Side-chain replacements in a minibinder directed at a Tigriopus californicus peptidase M13 protein

The target was the peptidase M13 C-terminal domain-containing protein of Tigriopus californicus.

Target sequence: MLDEWWDPATTEGFDERASCFVEQYSQFRVESLNVSLKGKQIQGEVIADNGGLAHAYNAYVNWVEENGEEESLPGLNLSGRQLFWTAAANVWCSKTREQFQRQNIALGVHPPPKFRVNGPLQNSPEFAKDFNCPSGTPMNPSKKCKMW

Starting binder sequence: GMEELERMVRELFRLAKQARRDGGRDPEIMRRMRELMREIYRYLRAAYERGELDRKENRKKAERAFAIMGIAEMFFPESDELRSIMHDLFDILS

Computed backbone of the complex, before any changes:
Amino acid sequence: MLDEWWDPATTEGFDERASCFVEQYSQFRVESLNVSLKGKQIQGEVIADNGGLAHAYNAYVNWVEENGEEESLPGLNLSGRQLFWTAAANVWCSKTREQFQRQNIALGVHPPPKFRVNGPLQNSPEFAKDFNCPSGTPMNPSKKCKMW
Amino acid sequence: GMEELERMVRELFRLAKQARRDGGRDPEIMRRMRELMREIYRYLRAAYERGELDRKENRKKAERAFAIMGIAEMFFPESDELRSIMHDLFDILS
């Protein structure tokens, strides 16, 4: 029973799931620079970003369960879960100069800020559910990567 | 452990709910939210540097704090300081 989450099949599954992120992020392009991201180079931070956002979402849901749901807001027709995703997008959104983007893509271990938002959101079934995103749209692809 | 953090996070959540109800129009509530976010950041930064977030229970409380901070930060979209704080906290918790 305790050995179920710690066995050789779990280790192999980890490598396959990591490959999913590498392939996914290698398809992301920075159009102004005409380059794709280097998925293998950034995979550690990509996996951490996806896991971190999932952990934060679960922590928020848990908080609401213990402390009560948020009331509806006048003039804002967003649920508490939709608000979480909006806040997450706001936190990660930034503008970066072209020369810094080139250096970051060539040598950095993190994806550019845009993909620190869009990648984890695309991989979250919870995001798609909370916004009723149709399957197959850009922010709700049918193929999603998940590490844990 | 971390009872002061939990108290601050509850207060931040309470202030954020008030700000959402009045559309962010009360300057005193906004000032208190900003100050409390800085306080929570300093607390979490110090806890991280002392290794206290290595404990699972403490990390879960820090993740909750981060989530509530993110919602409150939306009231300050032009604050480079608060955005920088949120980036640092995410990296600490990742």

All structures and binding effects described here were predicted by computation, and none was measured.

Round 1 introduced R20L and F90Y into the starting binder, which served as the template. Arg20, in helix 1, had formed a salt bridge with target Glu70 and rested against Leu73, while Phe90, in helix 4, had contacted target Asp49, Gly52 and Trp92. The pair was predicted to be very harmful. No reliable binding mode emerged, and the loss of the positive charge could not be separated from the addition of the hydroxyl.

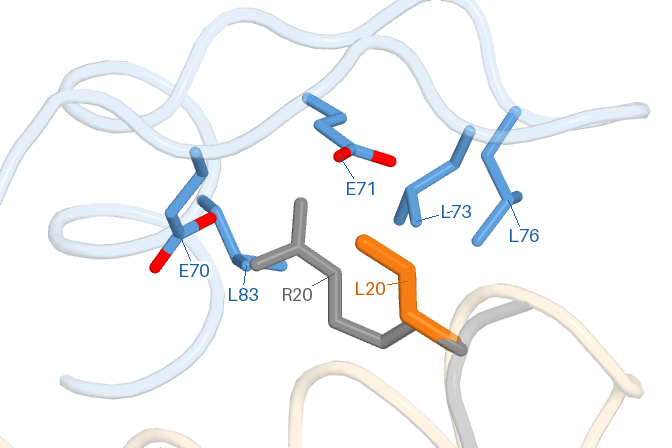
R20L overlaid on the template's pose near target Glu70 and Leu73, with the old side chain in gray, the new one in orange and target residues in blue. Dashes in these pictures mark polar contacts in a single prediction; only those that persist from model to model count as bonds in the text.

Round 2 tested R64Y in helix 3, where the arginine had lain against target Ala59 and Trp63 and paired with Glu66. The variant ranked far worse and could not be placed with confidence. Arginine offers both a long aliphatic stem and a charged tip, and the rigid, neutral tyrosine probably could not fill both roles.

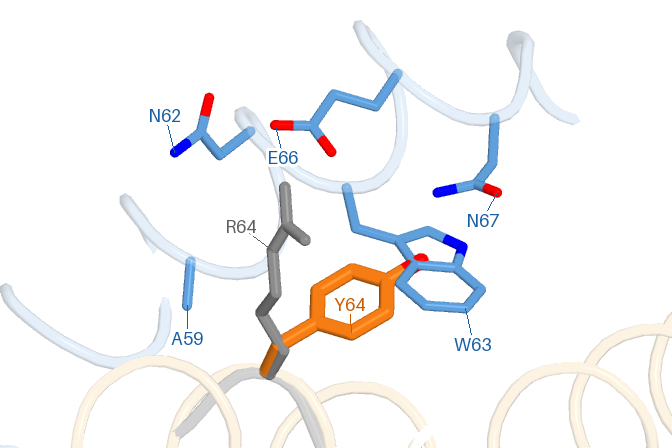
R64Y superimposed on the template's pose, with target Ala59, Trp63 and Glu66.

In round 3, R20H alone replaced the arginine that had reached target Glu70 and Leu73. This was predicted to be highly damaging, and the arrangement of the complex became uncertain. Histidine is shorter and mostly uncharged at neutral pH, so it was unlikely to sustain the salt bridge.

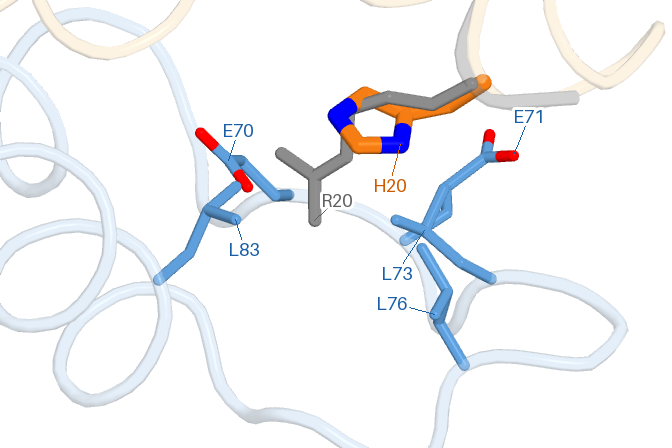
R20H overlaid on the template's pose beside target Glu70, Glu71 and Leu73.

Round 4 combined R83Y and F90L in helix 4. Arg83 had only grazed target Asn90, Val91 and Cys93, whereas Phe90 had sat against target Asp49, Gly52 and Trp92. The combination ranked worse and gave no dependable pose. Leucine may have covered less of the surface left by the aromatic ring, although the tyrosine could also have been responsible.

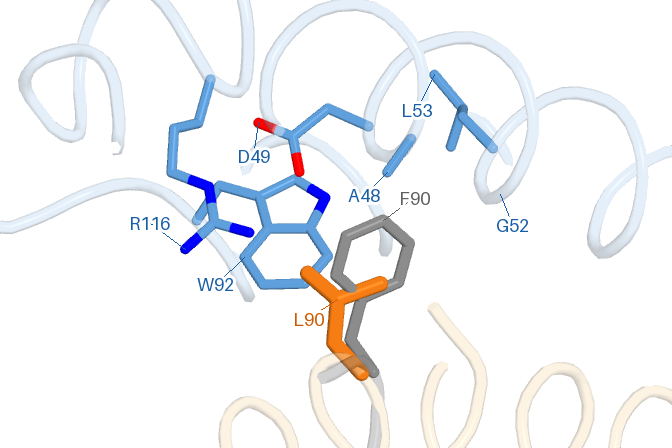
F90L superimposed on the template's pose, with target Asp49, Gly52 and Trp92.

The replacement in round 5 was I68V, at a helix 3 residue that had touched target Tyr60 and Trp63. It was predicted to be harmful, and the binder's position was poorly defined. Valine is only one carbon smaller than isoleucine, which suggested that a close fit against these two rings mattered.

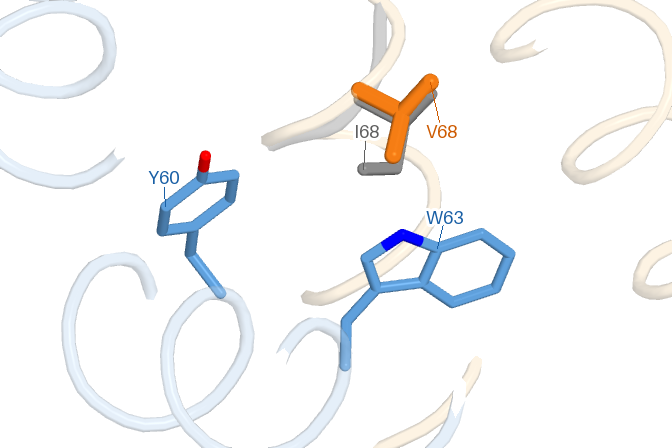
I68V with target Tyr60 and Trp63.

Round 6 examined R20Q, again at the binder's contact with target Glu70 and Leu73. The design ranked far worse, with no trustworthy model of the complex. Glutamine can form hydrogen bonds but is neutral and shorter than arginine. Together with the histidine and leucine variants, this suggested that the starting template relied on arginine's charge, its reach or both.

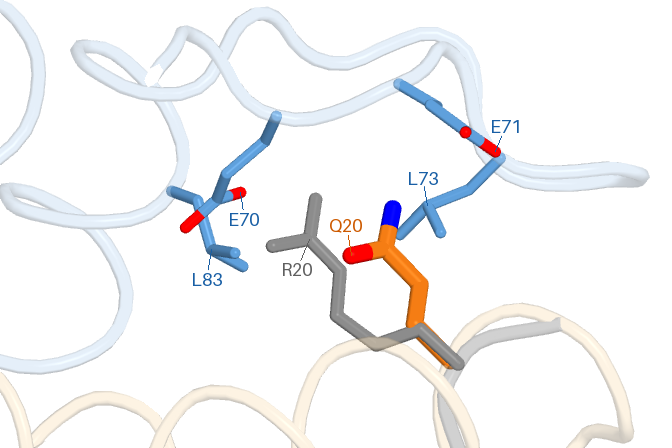
R20Q overlaid on the template's pose near target Glu70, Glu71 and Leu73.

Round 7 made two replacements in helix 1, R10A and R21H. Arg10 had leaned on target Trp63, and Arg21 had formed a salt bridge with target Glu71. Together they were predicted to be very damaging, and the pose was left unresolved. Uncovering the tryptophan or removing positive charge near an acidic loop could each have contributed.

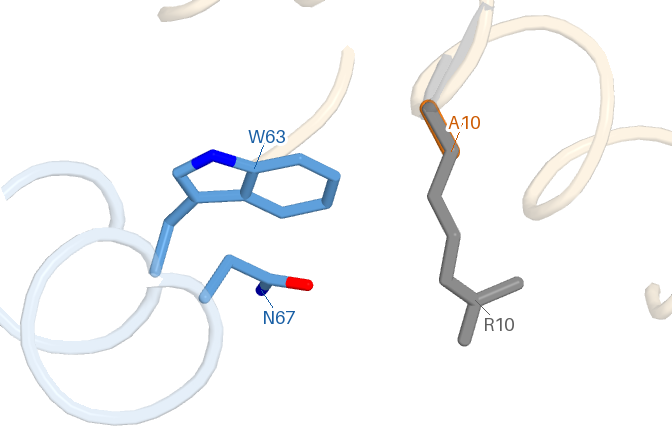
R10A superimposed on the template's pose, with target Trp63 and Asn67.

In round 8, M74K changed a helix 3 methionine that had nestled against target Leu83, Thr86 and Ala87. The variant ranked far worse, and no convincing complex was obtained. Lysine is similarly long and flexible, but it would probably have brought an unpaired charge onto a largely nonpolar patch.

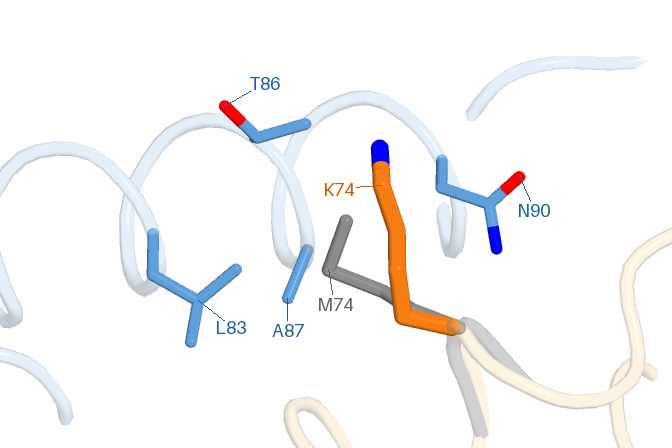
M74K overlaid on the template's pose beside target Leu83, Thr86 and Ala87.

Round 9 tested F90A by itself, at the ring that had met target Asp49, Gly52 and Trp92. The replacement was predicted to be severely harmful, leaving the binding mode undetermined. A methyl group could hardly have filled the same space, so this site appeared to need substantial hydrophobic bulk.

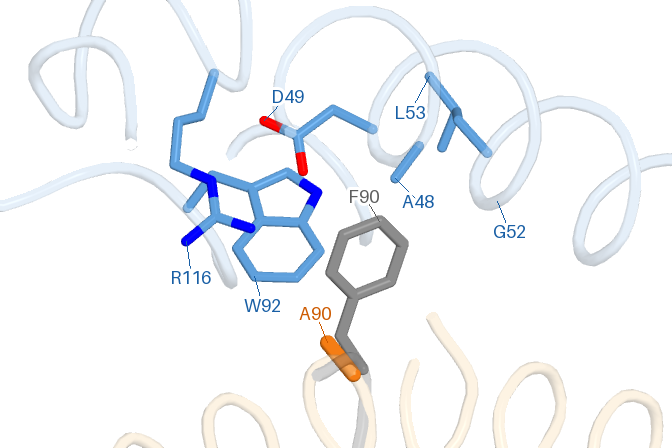
F90A superimposed on the template's pose, with target Asp49, Gly52 and Trp92.

Round 10 introduced K60E in helix 3, where the lysine had made no persistent contact with the target. This was predicted to be highly advantageous, and the variant became the template. Glu60 merely brushed target Ala59. Elsewhere, binder Met74 reached target Asn90 and binder Arg83 formed hydrogen bonds to that asparagine, including its backbone, while binder Phe90 lost touch with target Gly52. The glutamate's own contact did not explain so large a gain. An indirect effect, perhaps on charge balance within the binder, was possible.

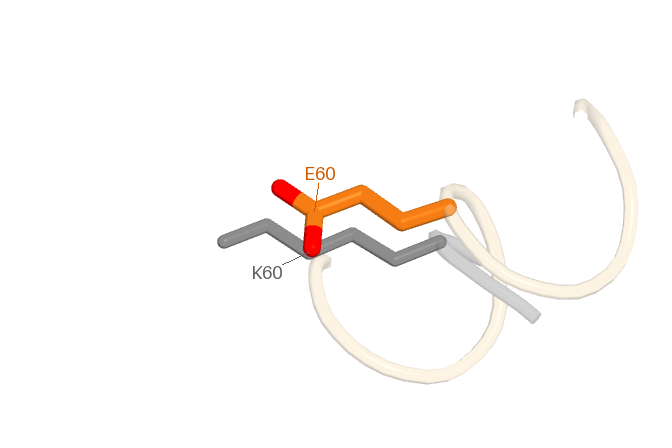
K60E, with no target residue near enough to be drawn.

In round 11, E63F replaced a helix 3 glutamate that had rested on target His55. The design ranked better and was adopted as the template. Phe63 spread across target Gly52, His55 and Ala56, where the small glycine and alanine probably left a flat helical surface better suited to a ring than to a carboxylate. Binder Arg20 and Arg21 regained salt bridges to target Glu70 and Glu71, and binder Phe90 returned to Gly52. Contacts from binder Phe13 and Lys17 to target Glu69, and from Phe90 to target Arg116, were lost.

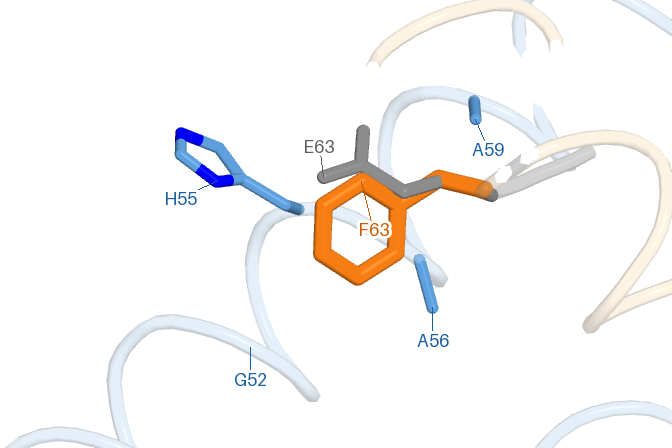
E63F with target Gly52, His55, Ala56 and Ala59.

Round 12 examined F13H in helix 1, where the phenylalanine had contacted target Trp63, Asn67 and Glu70. The replacement was predicted to be harmless but brought no clear gain, so the template was unchanged. His13 stayed against Trp63 and Glu70 and formed a hydrogen bond to the latter, but no longer met Asn67. The new polar interaction may have roughly offset the smaller nonpolar surface.

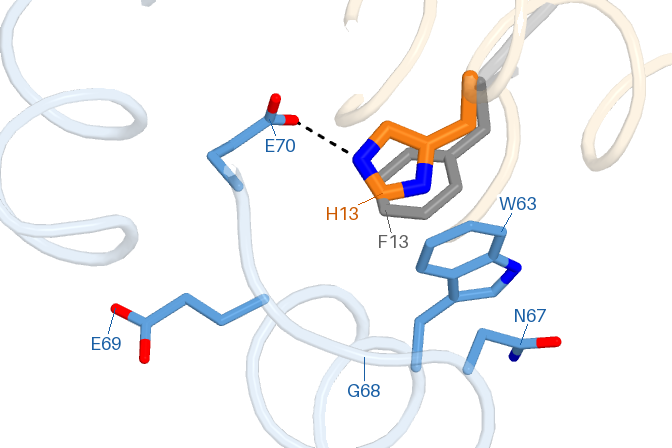
F13H with target Trp63, Asn67 and Glu70.

Round 13 paired H87Q with F90W in helix 4. His87 had formed a hydrogen bond to the backbone of target Val91 and touched Val91 and Trp92, while Phe90 in this template had lain against target Asp49, Gly52 and Leu53. The pair was predicted to be helpful, and both replacements entered the template. Gln87 preserved the histidine's interactions. Trp90 formed a hydrogen bond to target Asp49 and contacted Leu53, Ala88, Val91, Trp92 and Arg116. The indole plausibly filled this site more completely while offering its NH to the aspartate, although neither replacement was tested alone. Binder Arg20 and Ile71 also gained contacts with target Leu83 and Phe84, respectively, while helix 1 gave up interactions with target Glu70 and Glu71.

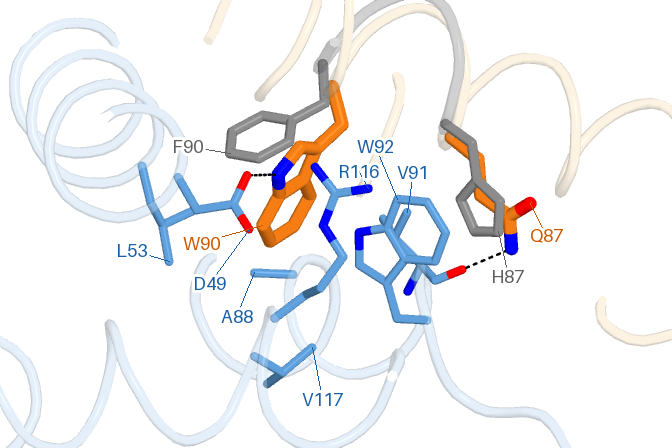
F90W and H87Q with target Asp49, Leu53, Val91, Trp92 and Arg116.

Round 14 combined R83A and S94T. Arg83 had been hydrogen-bonded to target Asn90 and had lain along Asn90 and Val91, and the C-terminal Ser94 had touched target Ala48. This variant ranked worse and was set aside. Ala83 made no lasting contact, whereas Thr94 reached target Ala48, Asp49 and Gly52. Binder Phe13 recovered its contact with target Glu70, and binder Arg20 left target Leu83. Loss of the Arg83 hydrogen bonds was a likely cause, but an effect of the threonine could not be excluded.

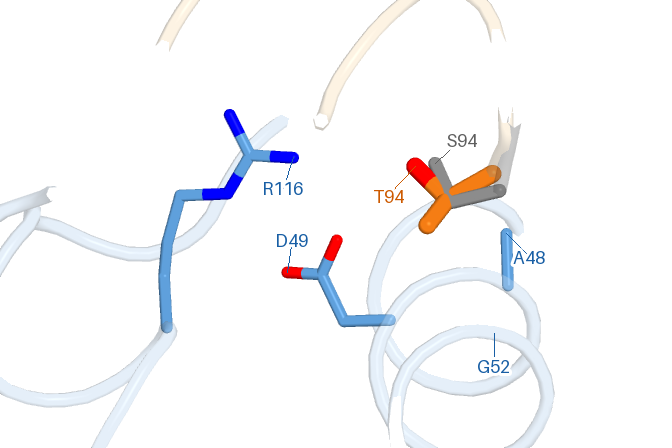
S94T with target Ala48, Asp49, Gly52 and Arg116.

In round 15, A67W replaced a helix 3 alanine that had fitted against target Tyr60 and Phe84. It was predicted to be strongly damaging. Trp67 retained both partners and added target Ala56, with a hydrogen bond to its backbone, and binder Met74 met target Leu83. However, binder Phe66, Ile68 and Arg20 lost their respective contacts with target Ala56, Tyr60 and Leu83. The large ring probably acted as a wedge, gaining contacts at its neighbors' expense.

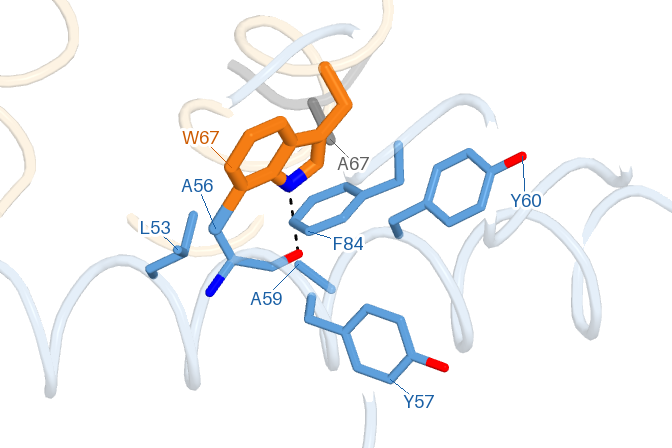
A67W with target Ala56, Tyr60 and Phe84.

Round 16 tested A67L with S94Y. Ala67 had sat against target Tyr60 and Phe84, and Ser94 against target Ala48. The design ranked far worse and was not retained. Leu67 kept the alanine's partners, Tyr94 lay on target Gly52, Leu53 and Ala56, and the binder moved on the target. Binder Arg20 reached target Pro74 and binder Glu60 met target Ala59, but binder Val9 and Arg10 left target Trp63, and Arg10 lost its hydrogen bond to target Asn67. Crowding at position 67 would agree with the tryptophan result, though the tyrosine may also have driven the shift.

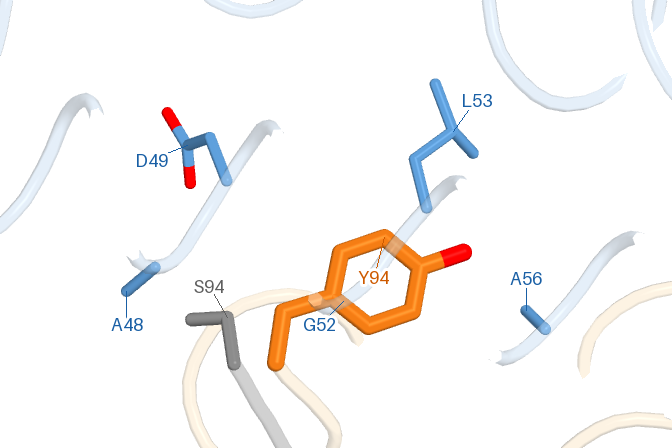
S94Y with target Ala48, Gly52, Leu53 and Ala56.

The best design was the template from round 13, carrying K60E, E63F, H87Q and F90W. It ranked far better than the starting binder, and its interface was predicted with confidence.

Final binder sequence: GMEELERMVRELFRLAKQARRDGGRDPEIMRRMRELMREIYRYLRAAYERGELDRKENREKAFRAFAIMGIAEMFFPESDELRSIMQDLWDILS

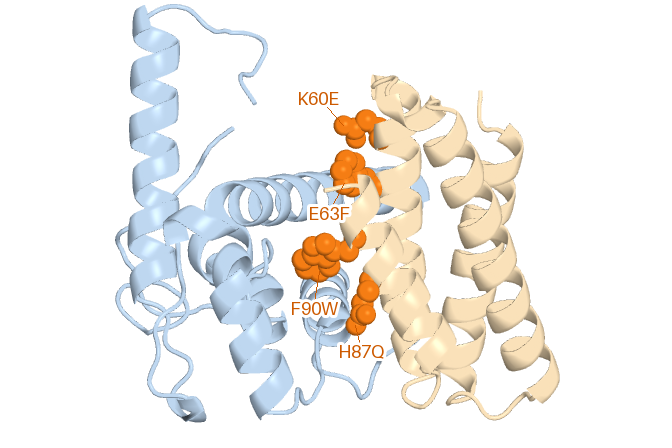
The final complex, with the target in pale blue, the binder in pale orange and the side chains that differ from the start as orange spheres.

For this target, the predictions favored a closely fitted, nonpolar face on binder helix 3. This comprised an aromatic ring at position 63 over target Gly52, His55 and Ala56, a small alanine at 67 against target Tyr60 and Phe84, isoleucine at 68 against target Tyr60 and Trp63, and methionine at 74 by target Thr86 and Ala87. Binder Phe66 and Ile71 completed the face but were never varied. In helix 4, the predictions favored a large aromatic residue at 90, with tryptophan, accompanied by glutamine at 87, ranking best.

Around this core, the models favored arginine at binder position 64, paired with target Glu66, and at position 20, although the latter ended against target Leu73 and Leu83 without its original salt bridge. Arginines at 10 and 83 also appeared worth keeping, on the weaker evidence of paired replacements. Glutamate was strongly preferred to lysine at 60 for reasons the contacts left unclear, and position 13 accepted phenylalanine or histidine. The predictions argued against added bulk at 67, smaller side chains at 68 or 90, a positive charge at 74, and the neutral replacements tried at 20 and 64.